A lone phenylalanine, with a tyrosine beside it, marks a hydrophobic patch on the target, a spore coat protein from Desulfuribacillus (the sequence may cover just one domain). Around this patch extends a largely helical surface bearing histidines, methionines and acidic side chains. The binder is a 92-residue miniprotein of four helices. All structures and outcomes described here are computed predictions, and none has been measured in the laboratory.

Target sequence: MSNMSPMKQMTLSEKDLMYINDELNTELLMVKRYHEAAQQVTDQELQHAFRQACDMHQRHYQTILSHLQGMSQGQMQ

Starting binder: SEFAELLREAEEDLFEYAIELKEIIKLAMRKFLEKGGDPRTVIQFRYILRPKDRVKRRRKKGNISPKARRELEEAAEILEEFDEYVRKKLLR

Folding the sequences together gives this model.
Amino acid sequence: MSNMSPMKQMTLSEKDLMYINDELNTELLMVKRYHEAAQQVTDQELQHAFRQACDMHQRHYQTILSHLQGMSQGQMQ
Amino acid sequence: SEFAELLREAEEDLFEYAIELKEIIKLAMRKFLEKGGDPRTVIQFRYILRPKDRVKRRRKKGNISPKARRELEEAAEILEEFDEYVRKKLLR
């Protein structure tokens, strides 16, 4: 059990993982905030813009998550 | 590398976010002005995460392009101006 495993050069640092996790959490926060904002405004144009922003941040979350999952699969291959 | 692709996608996400935020701020400003400065038209503005909080993320320095950084800084400036304008209206 050496500290220099073959997977170390493909493994994210703790700092990198904290950055990725913070990014994912921020995207989820933005989803929540835009969803709440869309429910509270009466102007339909603002509602549409907030719903579109909510969808965009959901897409960003999934994109980041898919890359993280790909790193797990690439390490196994 | 897959990490490099993740960082590139995160950079594109920041750029898209900055553009979206600027458009929402401009739309909110227009609606606020059309309604005679009624703060209820834009009350949700205070829930939006500020662009400079995204810039302060603990990403590696080389992972944000000057272009994306400039767009986020511009969005933050527009947001601060609008937030100040709305706040002054609420205090009157």
């Amino acid at each position: 059990m050496s500290n220099m495993s073959p997977m170390k050069q493909m493994t994210l640092s703790e700092k990198d993982l904290m950055y990725i996790n913070d990014e994912l959490n921020t995207e989820l926060l933005m989803v929540k905030r835009y969803h709440e904002a869309a429910q509270q405004v009466t102007d339909q144009e603002l509602q549409h813009a907030f719903r579109q922003a909510c969808d965009m941040h959901q897409r960003h979350y999934q994109t980041i998550l898919s890359h993280l999952q790909g790193m797990s699969q690439g390490q196994m291959q | 590398s897959e990490f490099a692709e993740l960082l590139r996608e995160a950079e594109e996400d920041l750029f898209e976010y900055a553009i979206e935020l600027k458009e929402i701020i401009k739309l909110a400003m227009r609606k606020f002005l059309e309604k005679g400065g009624d703060p209820r038209t834009v009350i949700q503005f205070r829930y939006i995460l500020r662009p400079k909080d995204r810039v302060k993320r603990r990403r590696k320095k080389g992972n944000i392009s000057p272009k994306a950084r400039r767009e986020l800084e511009e969005a933050a400036e527009i947001l601060e101006e609008f937030d100040e304008y709305v706040r002054k209206k609420l205090l009157r």

## Mutant 1: Glu5His/Ile24Phe

In the binder's first helix, Glu5 only grazes target His67, while Ile24 rests against target Tyr34 and Phe50. Set against the starting design, the Glu5His/Ile24Phe mutant is predicted to be a far weaker binder. It has no reliable placement on the target and is discarded. A phenyl ring may be too bulky for the space that isoleucine fills, although the effects of the two edits cannot be separated.

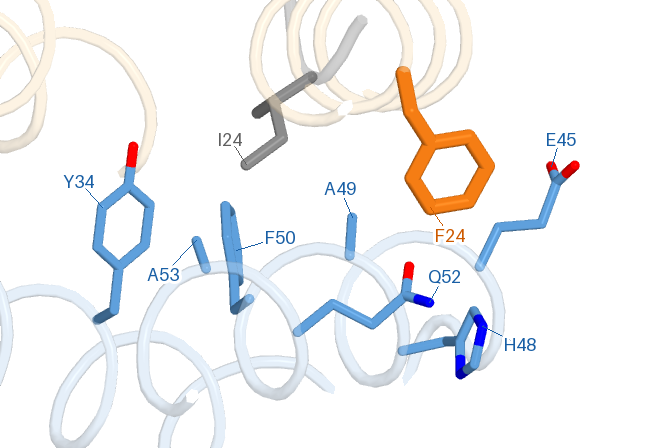
Ile24Phe near target Tyr34, Ala49, Phe50 and Ala53, with the old side chain gray, the new one orange and target residues blue. Here and below, any dashes link polar atoms that lie close in one sampled model; some don't hold up in repeat predictions, and the text doesn't count them.

## Mutant 2: Leu27Arg

One turn farther along, binder Leu27 lies against target Glu45 and Leu46. The binder bearing Leu27Arg is predicted to engage the target far less tightly than the starting design does, and is dropped. No dependable complex emerges. Arginine could in principle pair with the glutamate, but a compact nonpolar contact probably matters more here.

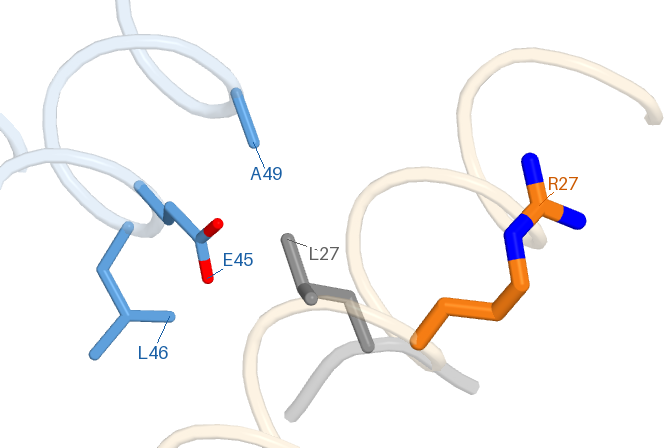
Leu27Arg with target Glu45, Leu46 and Ala49.

## Mutant 3: Glu2Lys/Asp13Glu

Also in the first helix, binder Glu2 hydrogen-bonds to target His67 and touches Met71, while binder Asp13 meets target His60 near the like-charged Glu27. When Glu2Lys/Asp13Glu is introduced, the modelled complex is weaker, so the starting design stays. The binder shifts, and neither new side chain holds a lasting contact. The lost hydrogen bond may contribute, but either edit could be responsible.

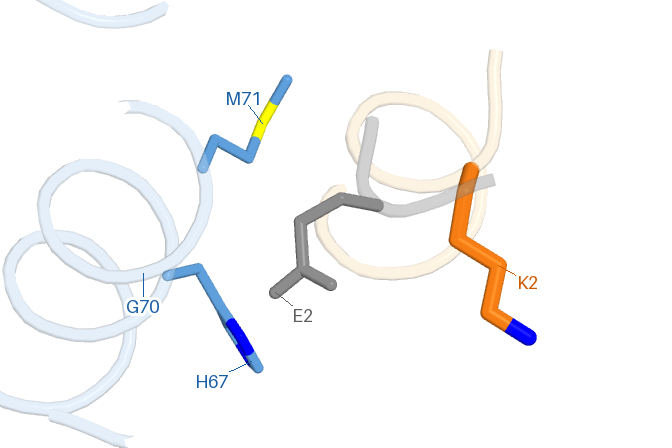
Glu2Lys with target His67, Gly70 and Met71.

## Mutant 4: Arg57Gln

Arg57, in the binder's third helix, forms a salt bridge with target Asp22 and both touches and hydrogen-bonds to target Thr26. With Arg57Gln in place, the binder is predicted to outbind the starting design, and it becomes the best design so far. Glutamine merely brushes Thr26, and binder Gln44 loses its hydrogen bond to target Gln40. These losses do not explain the gain; perhaps a shorter, neutral side chain is easier to accommodate.

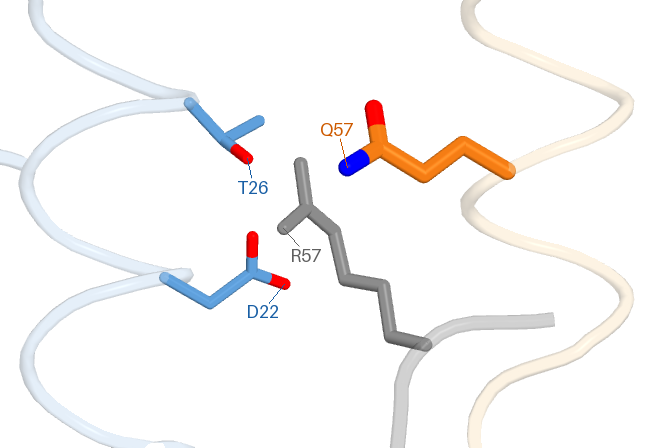
Arg57Gln with target Asp22 and Thr26, the old binder superimposed on the new pose.

## Mutant 5: Tyr17Thr

Tyr17, midway along the binder's first helix, leans on target His57. With Tyr17Thr, predicted binding goes down from that of the best design so far, and tyrosine is retained. Threonine still reaches His57, but binder Gln44 leaves target Ala37, and binder Arg58 loses its salt bridge to target Glu27. The large ring may help seat this version of the binder.

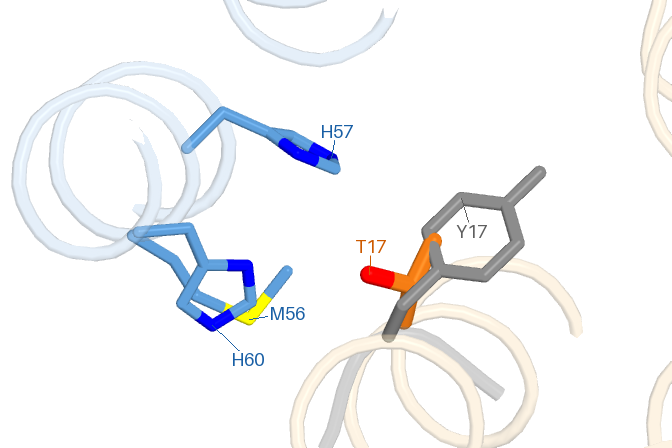
Tyr17Thr with target Met56, His57 and His60.

## Mutant 6: Gln57Glu

Binder Gln57 makes only glancing contact with target Thr26, and glutamate has nearly the same shape. Gln57Glu pushes predicted binding sharply downward, so glutamine stays. The glutamate finds no stable partner, although binder Phe45 now meets target Phe50. Repulsion from target Asp22 is a likely cause. Of the positive, neutral and negative side chains tried here, the neutral one fares best.

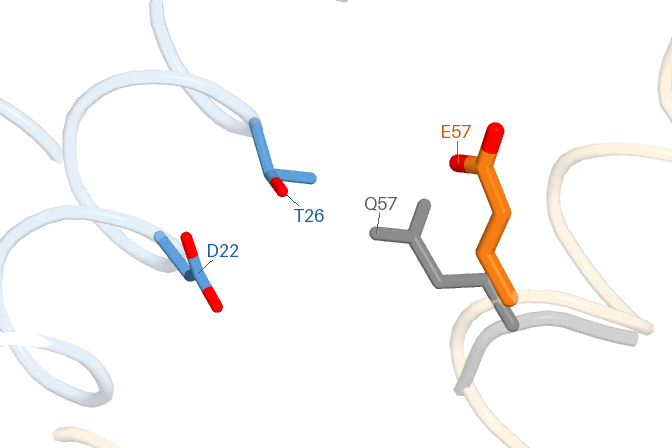
Gln57Glu with target Asp22 and Thr26.

## Mutant 7: Ala4Glu

Ala4, near the start of the binder's first helix, has no regular contact with the target. Set against the best design so far, the Ala4Glu mutant is predicted to be a roughly equivalent binder, and is not adopted. Glutamate also stays clear of the target, presumably leaving its charge in water.

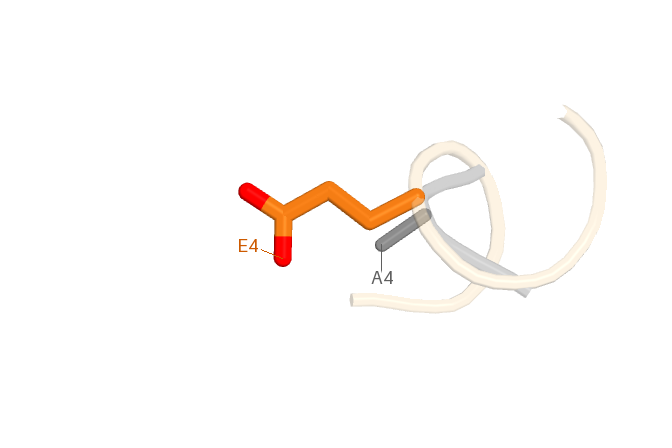
Ala4Glu, with no target residue close enough to draw.

## Mutant 8: Glu11Asp

Binder Glu11, in the same helix, likewise lies outside the interface. The binder bearing Glu11Asp is predicted to engage the target more tightly than the best design so far does, and the edit is carried forward with Arg57Gln. Aspartate keeps the charge on a side chain one methylene shorter. It makes no lasting contact either, so the contacts leave this gain unexplained.

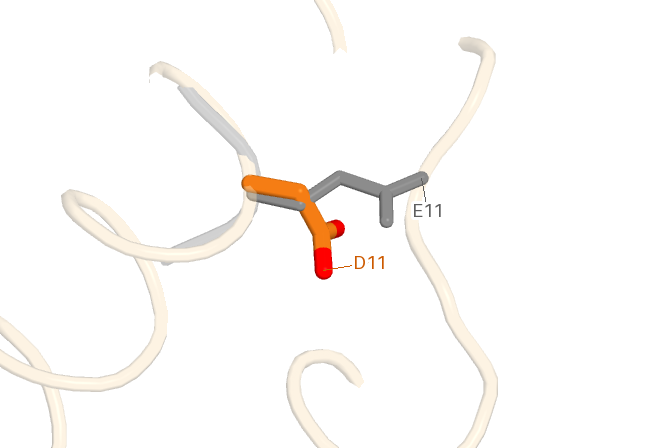
Glu11Asp, with no target residue within drawing range.

## Mutant 9: Lys31Val

Late in the first helix, binder Lys31 forms salt bridges with target Asp43 and Glu45 and lies against both of them and Leu46. When Lys31Val is introduced, the modelled complex is much weaker, and the edit is rejected. Valine still touches Asp43 and Leu46 but cannot pair with a charge. New contacts elsewhere, including a salt bridge from binder Lys35 to target Glu45, apparently do not replace a lysine that serves both acids.

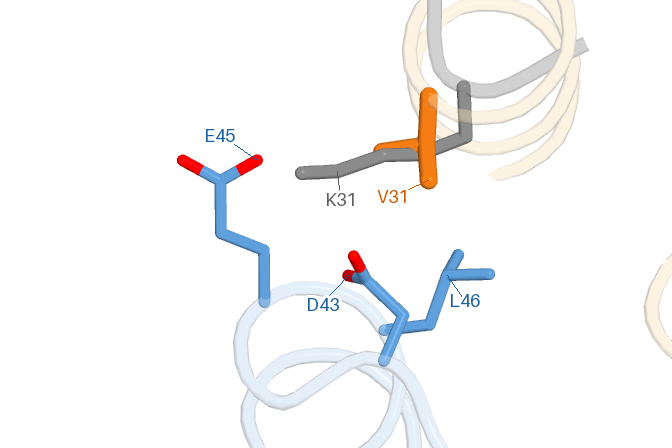
Lys31Val with target Asp43, Glu45 and Leu46.

## Mutant 10: Pro66Glu

Pro66 sits in the binder's fourth helix, without a consistent partner on the target. With Pro66Glu in place, the binder is expected to underperform the best design so far, which keeps its proline. Glutamate has no partner either, and binder Leu6 loses touch with target Ile64. Any effect is probably indirect, perhaps because the rigid proline helps set the local backbone shape.

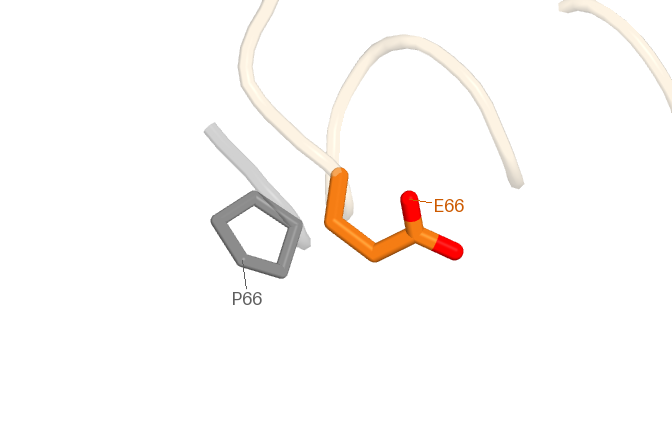
Pro66Glu, with no target residue near enough to show.

## Mutant 11: Leu27Ile

Leu27Ile moves the branch point of the binder side chain that rests on target Glu45 and Leu46. Predicted binding stays about where it was, and leucine is kept. Isoleucine touches the same residues; binder Glu20 gains contact with target Ala53, while binder Leu6 parts from target Ile64. Taken with the arginine mutant, this suggests that nonpolar character and size matter more than exact shape.

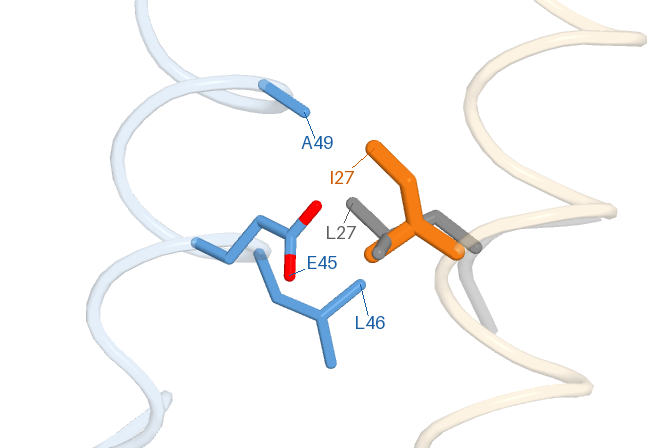
Leu27Ile with target Glu45, Leu46 and Ala49.

## Mutant 12: Tyr17Phe/Ile48Glu

Binder Tyr17 touches target Met56 and His57. Ile48, in the binder's second helix, nestles among target Arg33, Glu36, Ala37 and Gln40, with a backbone hydrogen bond to Arg33. Tyr17Phe/Ile48Glu pushes predicted binding steeply downward and is set aside. The complex can no longer be modelled with confidence. Placing a carboxylate in a packed site beside target Glu36 seems more disruptive than removing a hydroxyl, but neither edit is tested alone.

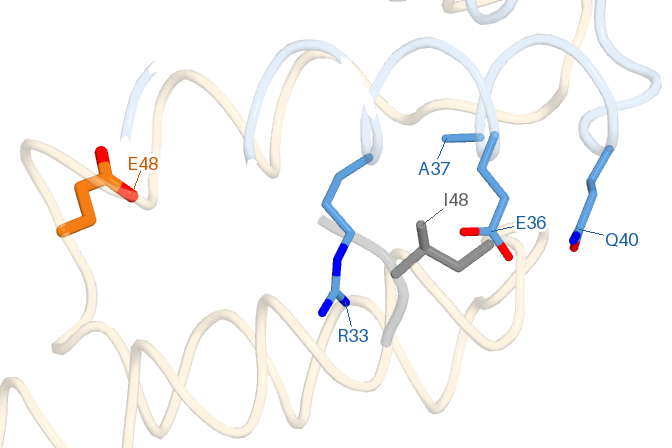
Ile48Glu with target Arg33, Glu36, Ala37 and Gln40, the mutant superimposed on the earlier design's pose.

## Mutant 13: Thr41Leu

Thr41, in the binder's second helix, just reaches target Leu46. Set against the best design so far, the Thr41Leu mutant is predicted to be a much weaker binder, and is discarded. Leucine's contact is equally marginal, while binder Arg50 comes to rest on target Arg33. The contacts do not account for so large a loss.

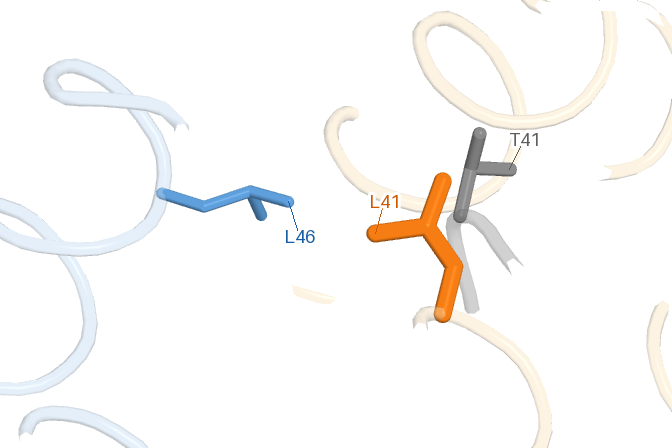
Thr41Leu with target Leu46.

## Mutant 14: Asp13Phe/Glu20Ser

Along the binder's first helix, Asp13 touches target His60 and Glu20 touches target Met56. The binder bearing Asp13Phe/Glu20Ser is predicted to engage the target more tightly than the best design so far does, and both edits are carried forward.

Phenylalanine spreads across target His60, Thr63 and Ile64, and serine keeps the contact with Met56. Binder Leu6 and Glu9 give up their contacts with Ile64 and Thr63, respectively. An aromatic ring plausibly suits this partly nonpolar surface better than a small acid does, though the serine may share the credit.

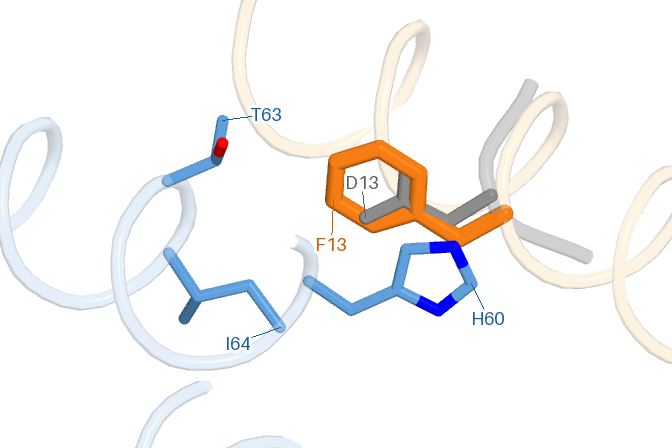
Asp13Phe with target His60, Thr63 and Ile64.

## Mutant 15: Tyr17Thr

Binder Tyr17, now flanked by Phe13 and Ser20, still rests on target His57. When Tyr17Thr is introduced in this setting, the modelled complex is about as tight as before, and tyrosine stays. Threonine keeps the His57 contact, although binder Arg58 and Lys61 lose contacts with target Glu27 and Tyr19, respectively. The same edit was costly earlier, so the new neighbours may have made the tyrosine ring less necessary.

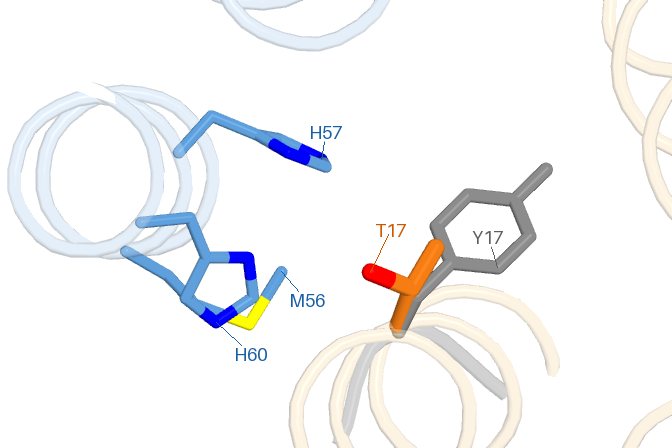
Tyr17Thr with target Met56, His57 and His60.

## Mutant 16: Arg54Met

Arg54, in the binder's third helix, lies across target Leu29 and Met30. With Arg54Met in place, the binder is expected to roughly match the best design so far, which remains unchanged. Methionine retains the Met30 contact, and binder Leu49 and Arg50 gain backbone hydrogen bonds to target Arg33. Arginine probably contributes here through its hydrocarbon stem, which methionine can mimic.

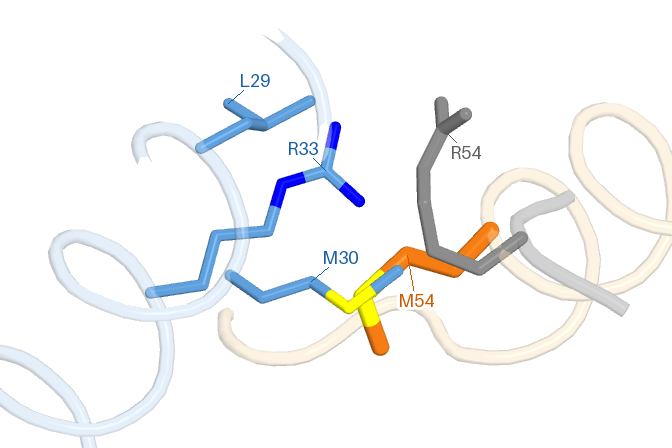
Arg54Met with target Leu29, Met30 and Arg33.

## Mutant 17: Leu27Ile/Arg87Leu

Binder Leu27 contacts target Glu45 and Leu46, whereas Arg87, in the binder's fourth helix, is outside the interface. With Leu27Ile/Arg87Leu, predicted binding essentially stays put, and neither edit is adopted. Isoleucine again keeps both partners, Leu87 finds none, and binder Gln57 loses a hydrogen bond that it had come to make with target Thr26. The result fits the earlier tolerance of isoleucine.

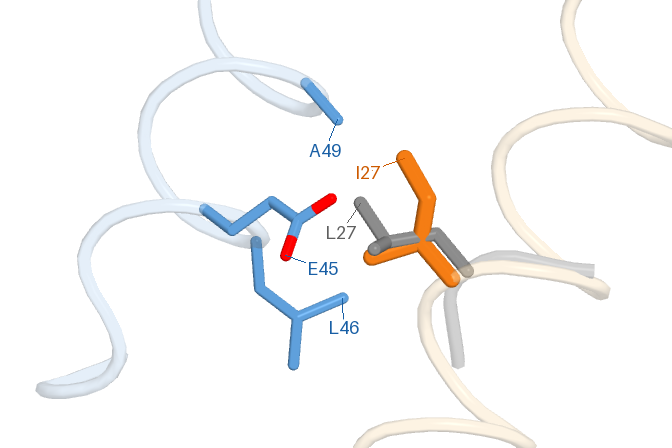
Leu27Ile with target Glu45, Leu46 and Ala49.

## Mutant 18: Ile24Thr/Leu49Phe

Binder Ile24 and Leu49 converge from the first and second helices on target Tyr34 and Phe50, and Leu49 also touches target Arg33 and Ala37. Ile24Thr/Leu49Phe pushes predicted binding far downward and is rejected. No trustworthy bound arrangement is found. Threonine brings a hydroxyl into a hydrophobic cluster and phenylalanine adds bulk; either change, or both, could spoil the fit.

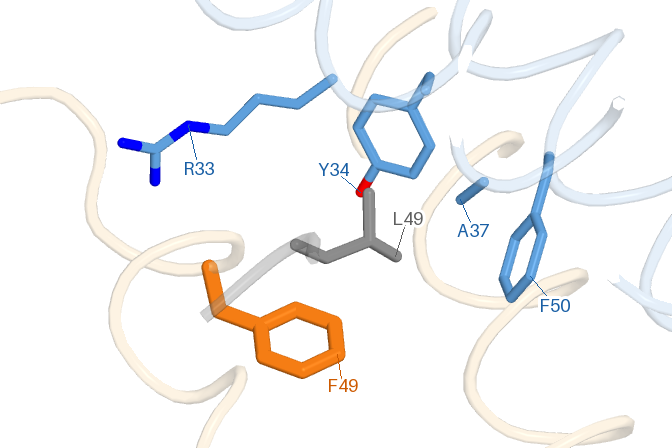
Leu49Phe with target Arg33, Tyr34, Ala37 and Phe50, the mutant superimposed on the earlier design's pose.

## The resulting design

The best design overall is mutant 14, which carries Glu11Asp/Asp13Phe/Glu20Ser/Arg57Gln. It is predicted to bind far better than the starting design, and its interface is modelled with confidence.

Final binder: SEFAELLREADEFLFEYAISLKEIIKLAMRKFLEKGGDPRTVIQFRYILRPKDRVKQRRKKGNISPKARRELEEAAEILEEFDEYVRKKLLR

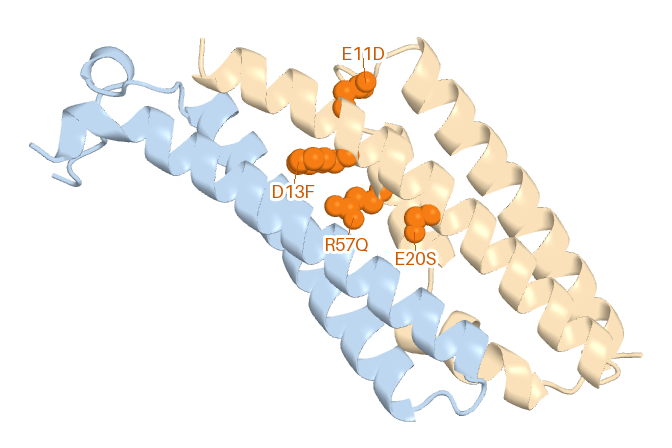
The whole final complex, with the target pale blue, the binder pale orange and side chains that differ from the start as orange spheres.

## What the target wants

The predictions favor medium-sized aliphatic side chains around the target's aromatic patch: binder Ile24 and Leu49 on target Tyr34 and Phe50, binder Ile48 beside target Ala37, and leucine or isoleucine at binder position 27 against target Leu46. Mutants that bring charge, polarity or aromatic bulk into this group all fare much worse, although only Leu27Arg is tested alone.

Beside this core, the models favor a lysine at binder position 31 to pair with target Asp43 and Glu45. Near target Asp22 and Thr26, by contrast, they prefer neutral glutamine at binder position 57, even over a salt-bridging arginine. They also favor binder Phe13 over target His60, Thr63 and Ile64, together with a small serine at binder position 20. In that setting, binder position 17 tolerates threonine and position 54 tolerates methionine.

The predictions argue against an acid at binder position 57, valine at 31, leucine at 41 and the Glu2Lys/Asp13Glu pair. Away from the interface they favor aspartate over glutamate at binder position 11 and proline over glutamate at 66, so a residue without target contacts cannot be assumed free to change.